# Reading a minibinder's interface with a YugN-like protein

The target is a YugN-like family protein from Paenibacillus.

Target sequence: MIVENTGLDGLQSDLAYLDEAAEKVGFIRWQWEYYRATYDYKIEYNNSDYYLRINTRVVEGKLERPDTVLAIEAVYMGRATFPHGLEYESEIPAMVMKTANHKLTELKELLEA

Starting minibinder: DNELEKIAKKYNLRDEDEREAFVEEVWGYIEYVKEQYGLSKLQFYQLMDYYSYRIKEIFKALQ

Folding the sequences together gives this model.
Amino acid sequence: MIVENTGLDGLQSDLAYLDEAAEKVGFIRWQWEYYRATYDYKIEYNNSDYYLRINTRVVEGKLERPDTVLAIEAVYMGRATFPHGLEYESEIPAMVMKTANHKLTELKELLEA
Amino acid sequence: DNELEKIAKKYNLRDEDEREAFVEEVWGYIEYVKEQYGLSKLQFYQLMDYYSYRIKEIFKALQ
């Protein structure tokens, strides 16, 4: 599901700062290419794994320098599937959403400091 | 899937500059598909995540 009204969409940060903030909250940069990165937070609930995923894109150039600027484009969640996919047919449990919203608030506060 | 391989054939993927160009063309294709088929925001990111995984597998196979 797309997570709306996070206050994160459109936020820009350099790679070094975003990595630091994300790591402090507990996100892991999972997918990395020349132009895009995703930051994942795993939430285990009732024998299922859920991921809170933040999609970022480079504003300019390539994702290779600490001062490369990334823009947050979307925040979305899904249940983990093999091999590295998310499925979106399952509802996100209320407790998982609550945990996810808490982590997004923490991250937003760090990025706005 | 067959589209990813068609794009890959245009490039010498052992050359890093060509790998960068390959990735650029793949993302351009995904943006085209989003527009042509009216993908939802979620469908678009699901497709991007899948192709990112497929690109990683292709590059891993080159080693």
């Amino acid at each position: 599901m797309i997570v709306e009204n996070t206050g994160l969409d459109g936020l820009q940060s350099d790679l070094a700062y975003l990595d630091e903030a994300a790591e402090k909250v507990g996100f892991i940069r999972w997918q990395w290419e020349y132009y895009r990165a995703t930051y994942d937070y795993k939430i285990e609930y009732n024998n299922s794994d859920y991921y809170l995923r933040i999609n970022t894109r480079v504003v300019e150039g390539k994702l290779e320098r600490p001062d490369t600027v990334l823009a947050i484009e979307a925040v979305y969640m899904g249940r983990a599937t093999f091999p590295h996919g998310l499925e979106y047919e399952s509802e996100i449990p209320a407790m998982v959403m609550k945990t996810a919203n808490h982590k997004l608030t923490e991250l937003k506060e760090l990025l706005e400091a | 899937d067959n589209e990813l391989e068609k794009i890959a054939k245009k490039y010498n993927l052992r050359d890093e500059d060509e790998r960068e160009a390959f990735v650029e063309e793949v993302w351009g294709y995904i943006e085209y598909v989003k527009e042509q088929y009216g993908l939802s925001k979620l469908q678009f990111y699901q497709l991007m995540d899948y192709y990112s995984y497929r690109i990683k597998e292709i590059f891993k196979a080159l080693q």

Every structure and every effect on binding here is a computational prediction, not a measurement.

## Helix 3 and the target's strands and N-terminus

The first round applies Leu42Phe + Phe44Leu to the binder. Leu42 rests against target Met1, Ile2 and Tyr88, while Phe44 has no stable target contact. Computed binding goes down sharply, and the binder cannot be placed reliably. A ring may crowd position 42, or losing Phe44 may disturb the binder's fold. The starting design remains the parent sequence, the best so far, on which each round builds.

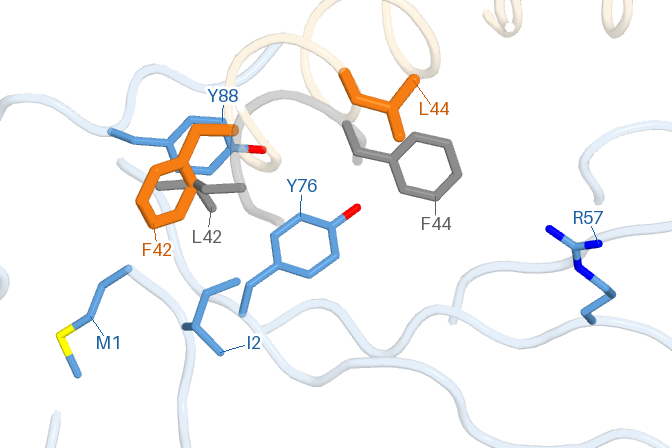
Leu42Phe + Phe44Leu with target Met1, Ile2 and Tyr88, showing old side chains in gray, new ones in orange and target residues in blue. The close-ups each come from a single predicted structure, whose polar contacts are dashed; only those that persist from model to model count as bonds in the text.

Next comes Lys41Trp + Tyr45Asn. Lys41 touches target Ile2 and forms a salt bridge with Asp9; Tyr45 lies on target Asn55, Ala74 and Tyr76 and hydrogen-bonds to Glu73. The calculation strongly disfavors the pair and finds no dependable binding geometry. Asparagine probably cannot cover the strands as tyrosine does, though the bulky tryptophan may also interfere.

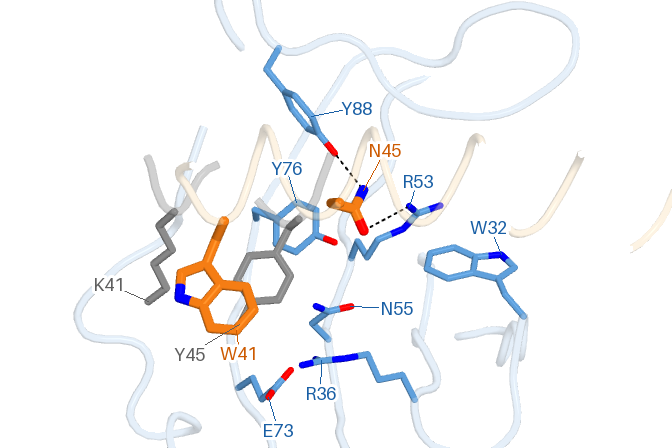
Lys41Trp + Tyr45Asn with target Asn55, Glu73 and Tyr76.

Lys41Arg + Gln46Glu changes the same lysine and a glutamine that leans on target Tyr88. Predicted binding holds about level, so the parent sequence stays. Arg41 keeps the lysine's contacts and adds a salt bridge to target Glu4, and Glu46 still meets Tyr88. Binder Tyr45 loses its hydrogen bond, possibly offsetting any gain.

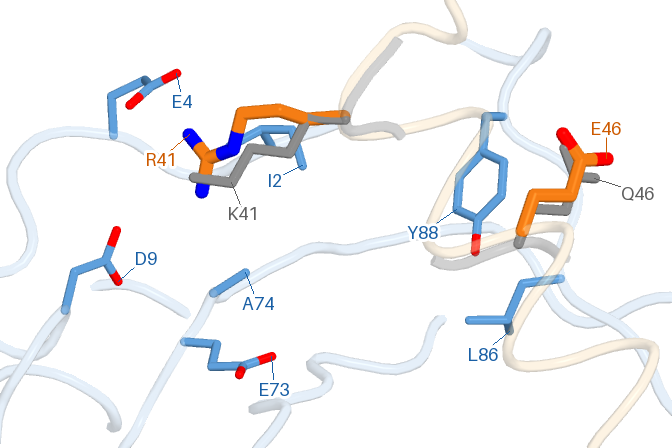
Lys41Arg + Gln46Glu near target Glu4, Asp9 and Tyr88.

Gln46Phe + Met48Lys replaces the binder residues touching target Tyr88 and Arg36, respectively. It comes out behind in the prediction, with no trustworthy placement. Lysine beside the positive Arg36 could cause repulsion, but its effect cannot be separated from the phenylalanine's.

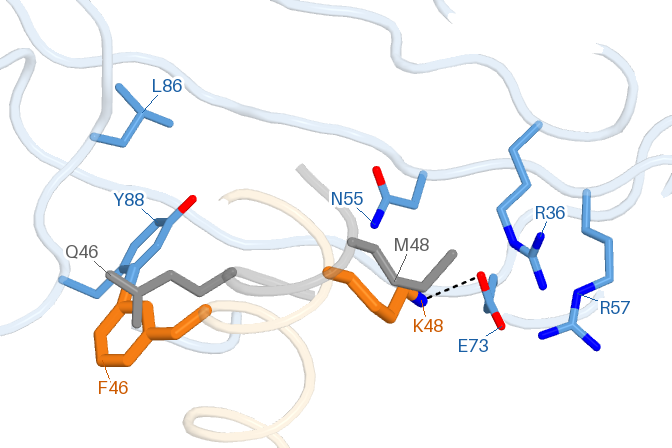
Gln46Phe + Met48Lys with target Arg36 and Tyr88.

## Helix 2 and the loop around target Tyr34

In Glu20Val + Lys41Met, Glu20 starts against target Tyr34 and paired with Lys62, while Lys41 pairs with target Asp9. Computed binding is essentially unchanged, and neither replacement is kept. Val20 contacts target Tyr34 and Tyr35, and Met41 retains Ile2. The salt bridges disappear, along with binder Tyr45's hydrogen bond, suggesting that they are dispensable here or that nonpolar contact compensates.

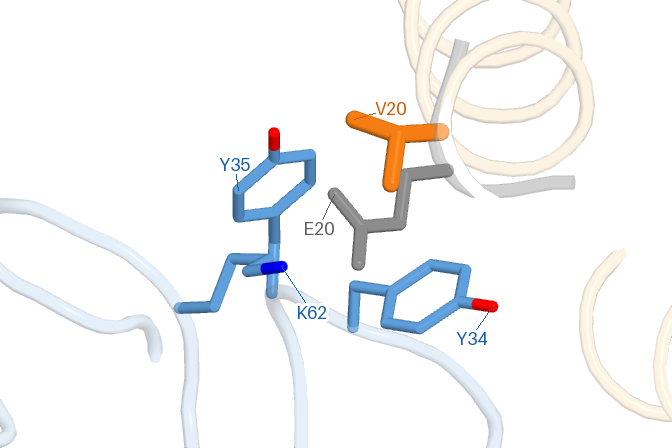
Glu20Val beside target Tyr34, Tyr35 and Lys62.

Trp27Tyr exchanges a large ring lying against target Glu33 for a smaller one. It is predicted to improve binding and enters the parent sequence. Tyr27 keeps that contact, hydrogen-bonds to Glu33 and reaches target Tyr35 and Arg36. A slimmer ring with a polar tip seems to suit this partly charged surface.

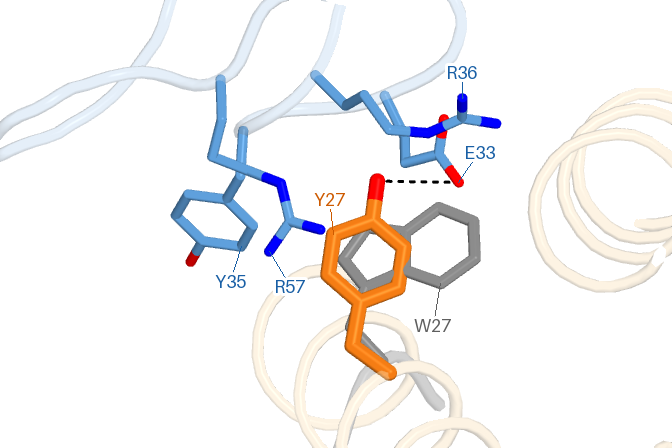
Trp27Tyr among target Glu33, Tyr35 and Arg36.

## Helix 3 and the loop at target Pro83

The next round is Met48Ile + Tyr53Phe. In the current parent sequence, Met48 touches target Arg36 and makes a backbone hydrogen bond to it, while Tyr53 has no persistent partner. Computed binding goes up, and both replacements carry forward. Ile48 stays on Arg36, and Phe53 settles against target Trp32, Pro83 and His84.

Elsewhere, binder Asp49 gains a hydrogen bond to target Asn55 but loses its salt bridge with Arg36, and binder Tyr27 releases target Glu33. Better nonpolar packing may explain the net gain, though neither replacement can claim it alone.

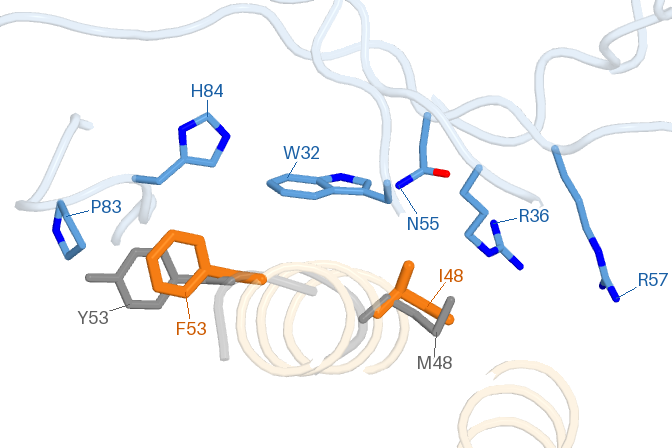
Met48Ile + Tyr53Phe with target Trp32, Arg36, Pro83 and His84.

Leu42Lys + Phe53Tyr alters the leucine beside target Met1, Ile2 and Tyr88, and the ring on Trp32, Pro83 and His84. The pair is predicted to weaken binding. Lys42 loses Met1, and Tyr53 loses Trp32. A charge in leucine's largely nonpolar site is a plausible cost, although either replacement could contribute.

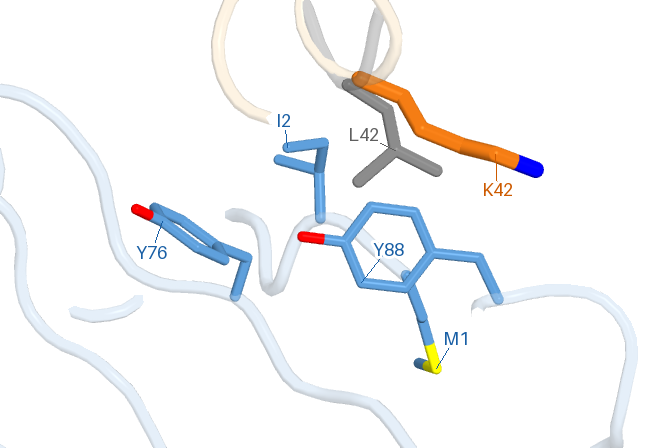
Leu42Lys against target Met1, Ile2 and Tyr88.

## Charged contacts on both helices

Glu20Asp + Lys56Arg preserves both charges. Glu20 meets target Tyr34 and Lys62; Lys56 touches target Trp32, pairs with Glu33 and hydrogen-bonds to the Gln31 backbone. Computed binding drops steeply. Asp20 keeps its salt bridge, but Arg56 retains only Trp32, and binder Arg19 and Val23 come off target Tyr34. Side chains of the same charge but different shape may shift how helix 2 sits.

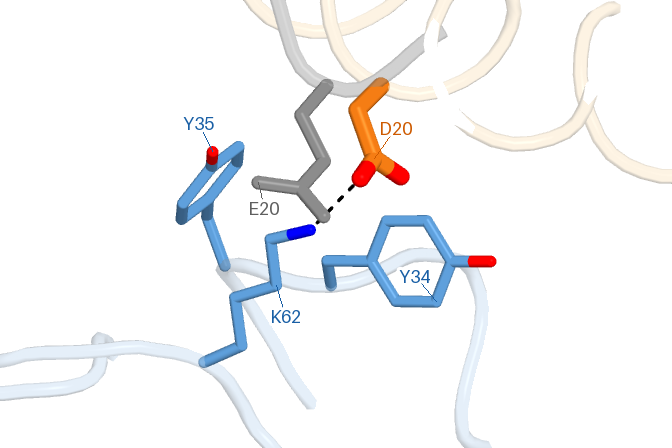
Glu20Asp near target Tyr34 and Lys62.

Asp49Ser + Ile55Asn follows. Asp49 forms a salt bridge with target Arg53 and hydrogen bonds with Asn55 and Tyr76, while Ile55 touches target Glu33. This variant falls far behind in the prediction, and its position on the target is uncertain. Neutral serine probably cannot sustain aspartate's polar network, though losing isoleucine may matter too.

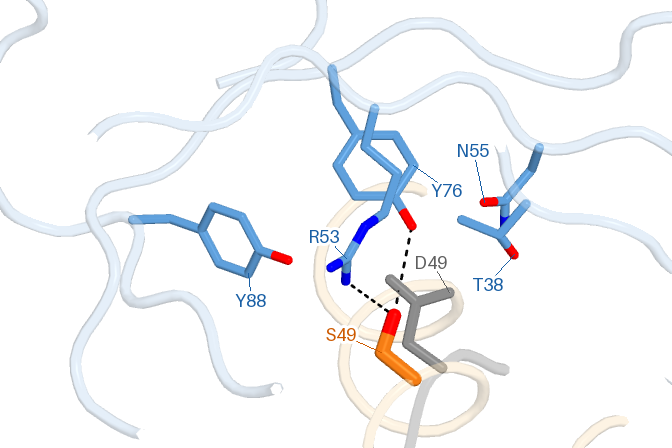
Asp49Ser facing target Arg53, Asn55 and Tyr76.

## The binder's tyrosines at 27 and 45

Tyr27Phe removes the hydroxyl from a ring now touching target Tyr35 and Arg36. It is predicted to impair binding severely. Phe27 contacts target Glu33 instead, and binder Glu24 and Asp49 lose their hydrogen bonds to target Tyr35 and Asn55. The hydroxyl appears important, yet it has no hydrogen bond to the target in this parent sequence, so the contacts do not fully explain why.

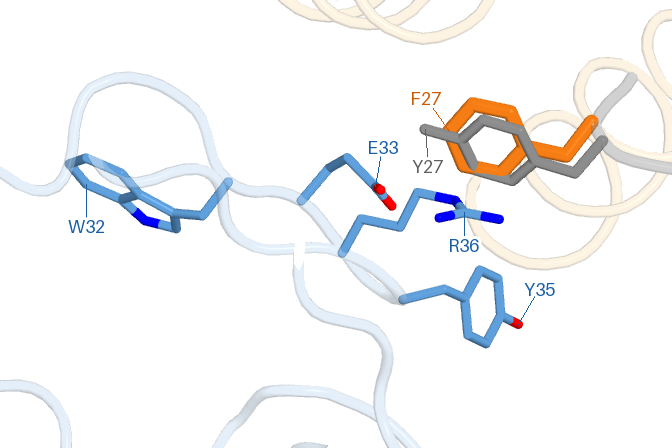
Tyr27Phe with target Glu33, Tyr35 and Arg36.

Tyr45Gln replaces the residue that covers target Asn55, Ala74 and Tyr76 and bonds to Glu73. The calculation heavily disfavors it. Gln45 keeps only Ala74 and Tyr76, while binder Asp49 loses target Asn55 and binder Phe53 loses target Trp32. The broad, rigid ring likely helps seat the whole helix.

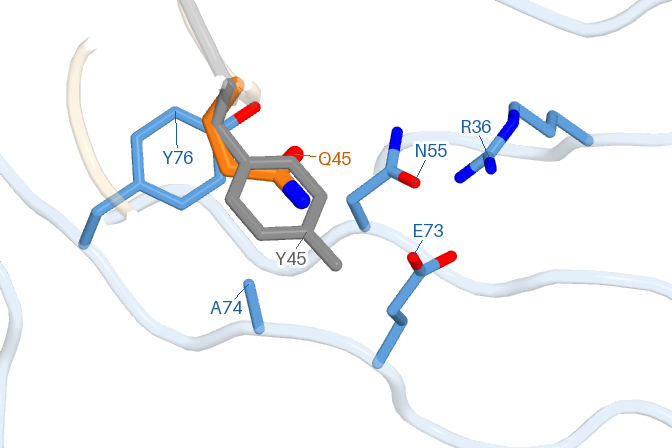
Tyr45Gln over target Asn55, Glu73, Ala74 and Tyr76.

## Around target Trp32

In Glu24Lys + Lys56Gly, the outgoing glutamate hydrogen-bonds to target Tyr35, and the outgoing lysine engages target Gln31, Trp32 and Glu33. The pair comes out far ahead in the prediction and joins the parent sequence. Lys24 touches Tyr35 without the hydrogen bond, and Gly56 only grazes Trp32.

Binder Val23 and Tyr27 now contact target Glu33, with Tyr27 regaining its hydrogen bond. Removing Lys56 may free Glu33 for helix 2, but Lys24 could also contribute. A residue with many contacts is not necessarily the best choice for its position.

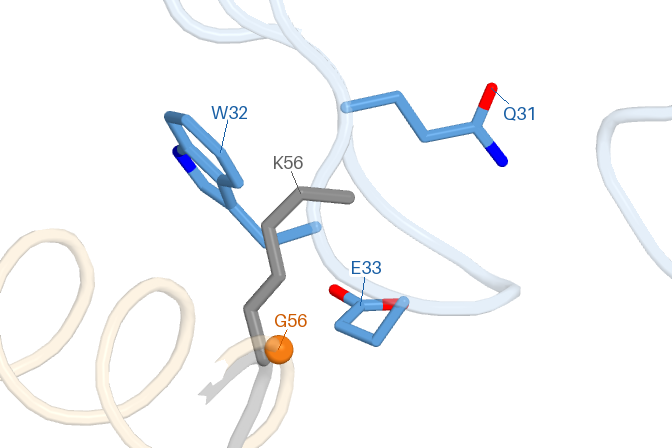
Lys56Gly beside target Gln31, Trp32 and Glu33.

Phe53Tyr, now alone, adds a hydroxyl to the ring on target Trp32, Pro83 and His84. Predicted binding scarcely moves, and Phe53 stays. Tyrosine keeps the same partners, so either ring seems acceptable. This hints that Met48Ile and Leu42Lys drove their respective rounds, although the parent sequence has since changed.

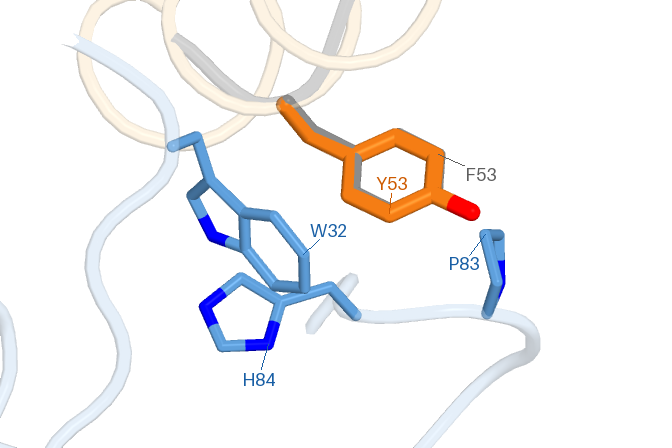
Phe53Tyr against target Trp32, Pro83 and His84.

## The strand face and the interface edges

Tyr45Phe + Ile48Ser changes the tyrosine bonded to target Glu73 and the isoleucine resting on target Arg36. Computed binding goes down. Phe45 preserves the ring contacts without the hydrogen bond, Ser48 hardly reaches Arg36, and binder Asp49 stops packing against target Tyr76. The missing hydroxyl, the reduced bulk at 48, or both may be responsible.

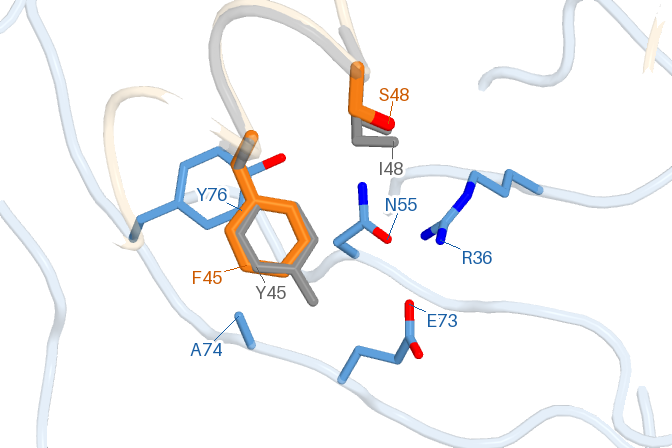
Tyr45Phe + Ile48Ser with target Arg36, Glu73 and Tyr76.

Glu20Asn + Lys41Ile revisits the binder residues paired with target Lys62 and Asp9. It is predicted to weaken binding greatly. Asn20 touches only target Tyr35, and Ile41 only Ile2. Losing these salt bridges was tolerated with Glu20Val + Lys41Met, so other changes are likelier causes: binder Arg19 and Val23 again leave target Tyr34, and binder Glu16 approaches the similarly charged target Glu64.

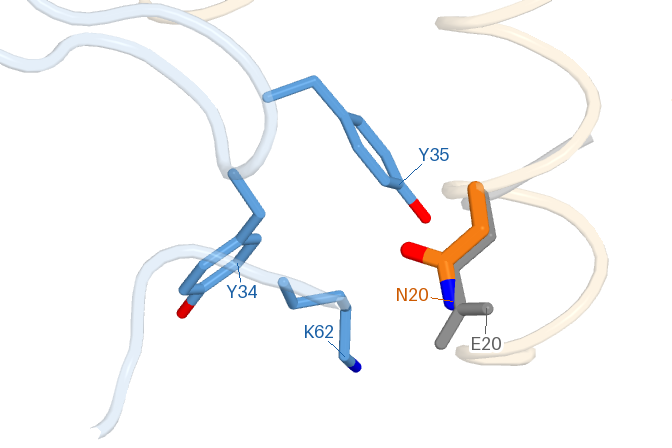
Glu20Asn near target Tyr34, Tyr35 and Lys62.

## The interface as a whole

The best design carries Glu24Lys + Trp27Tyr + Met48Ile + Tyr53Phe + Lys56Gly. Its interface is modelled with confidence, and its predicted binding is far ahead of the starting design's.

Best sequence: DNELEKIAKKYNLRDEDEREAFVKEVYGYIEYVKEQYGLSKLQFYQLIDYYSFRIGEIFKALQ

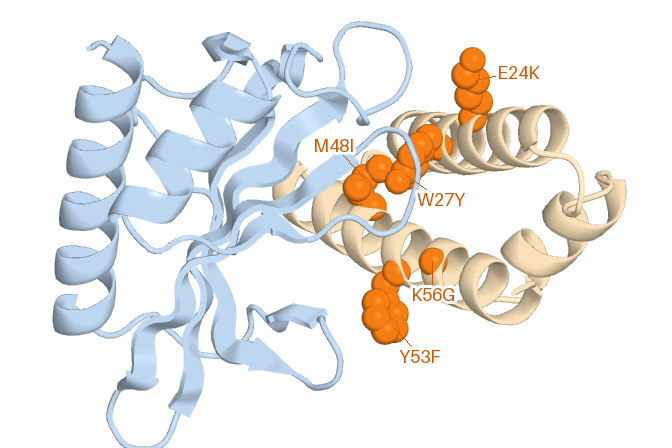
The final complex, with the target in pale blue, the binder in pale orange and side chains that differ from the start as orange spheres.

On binder helix 3, the predictions favor tyrosine at 45, lying across the target's strands, and accept phenylalanine or tyrosine at 53. Paired replacements also point to leucine at 42, a nonpolar isoleucine at 48, and aspartate at 49 facing target Arg53, Asn55 and Tyr76. Position 41 appears to tolerate long, flexible side chains: lysine, arginine or methionine.

On helix 2, they favor tyrosine at 27 near target Glu33, and lysine at 24 when combined with glycine at 56 on helix 3. They argue against removing the hydroxyl at 27 or the ring at 45. Less certainly, they disfavor a positive charge at 42 or 48, and replacements that draw binder Arg19 and Val23 away from target Tyr34.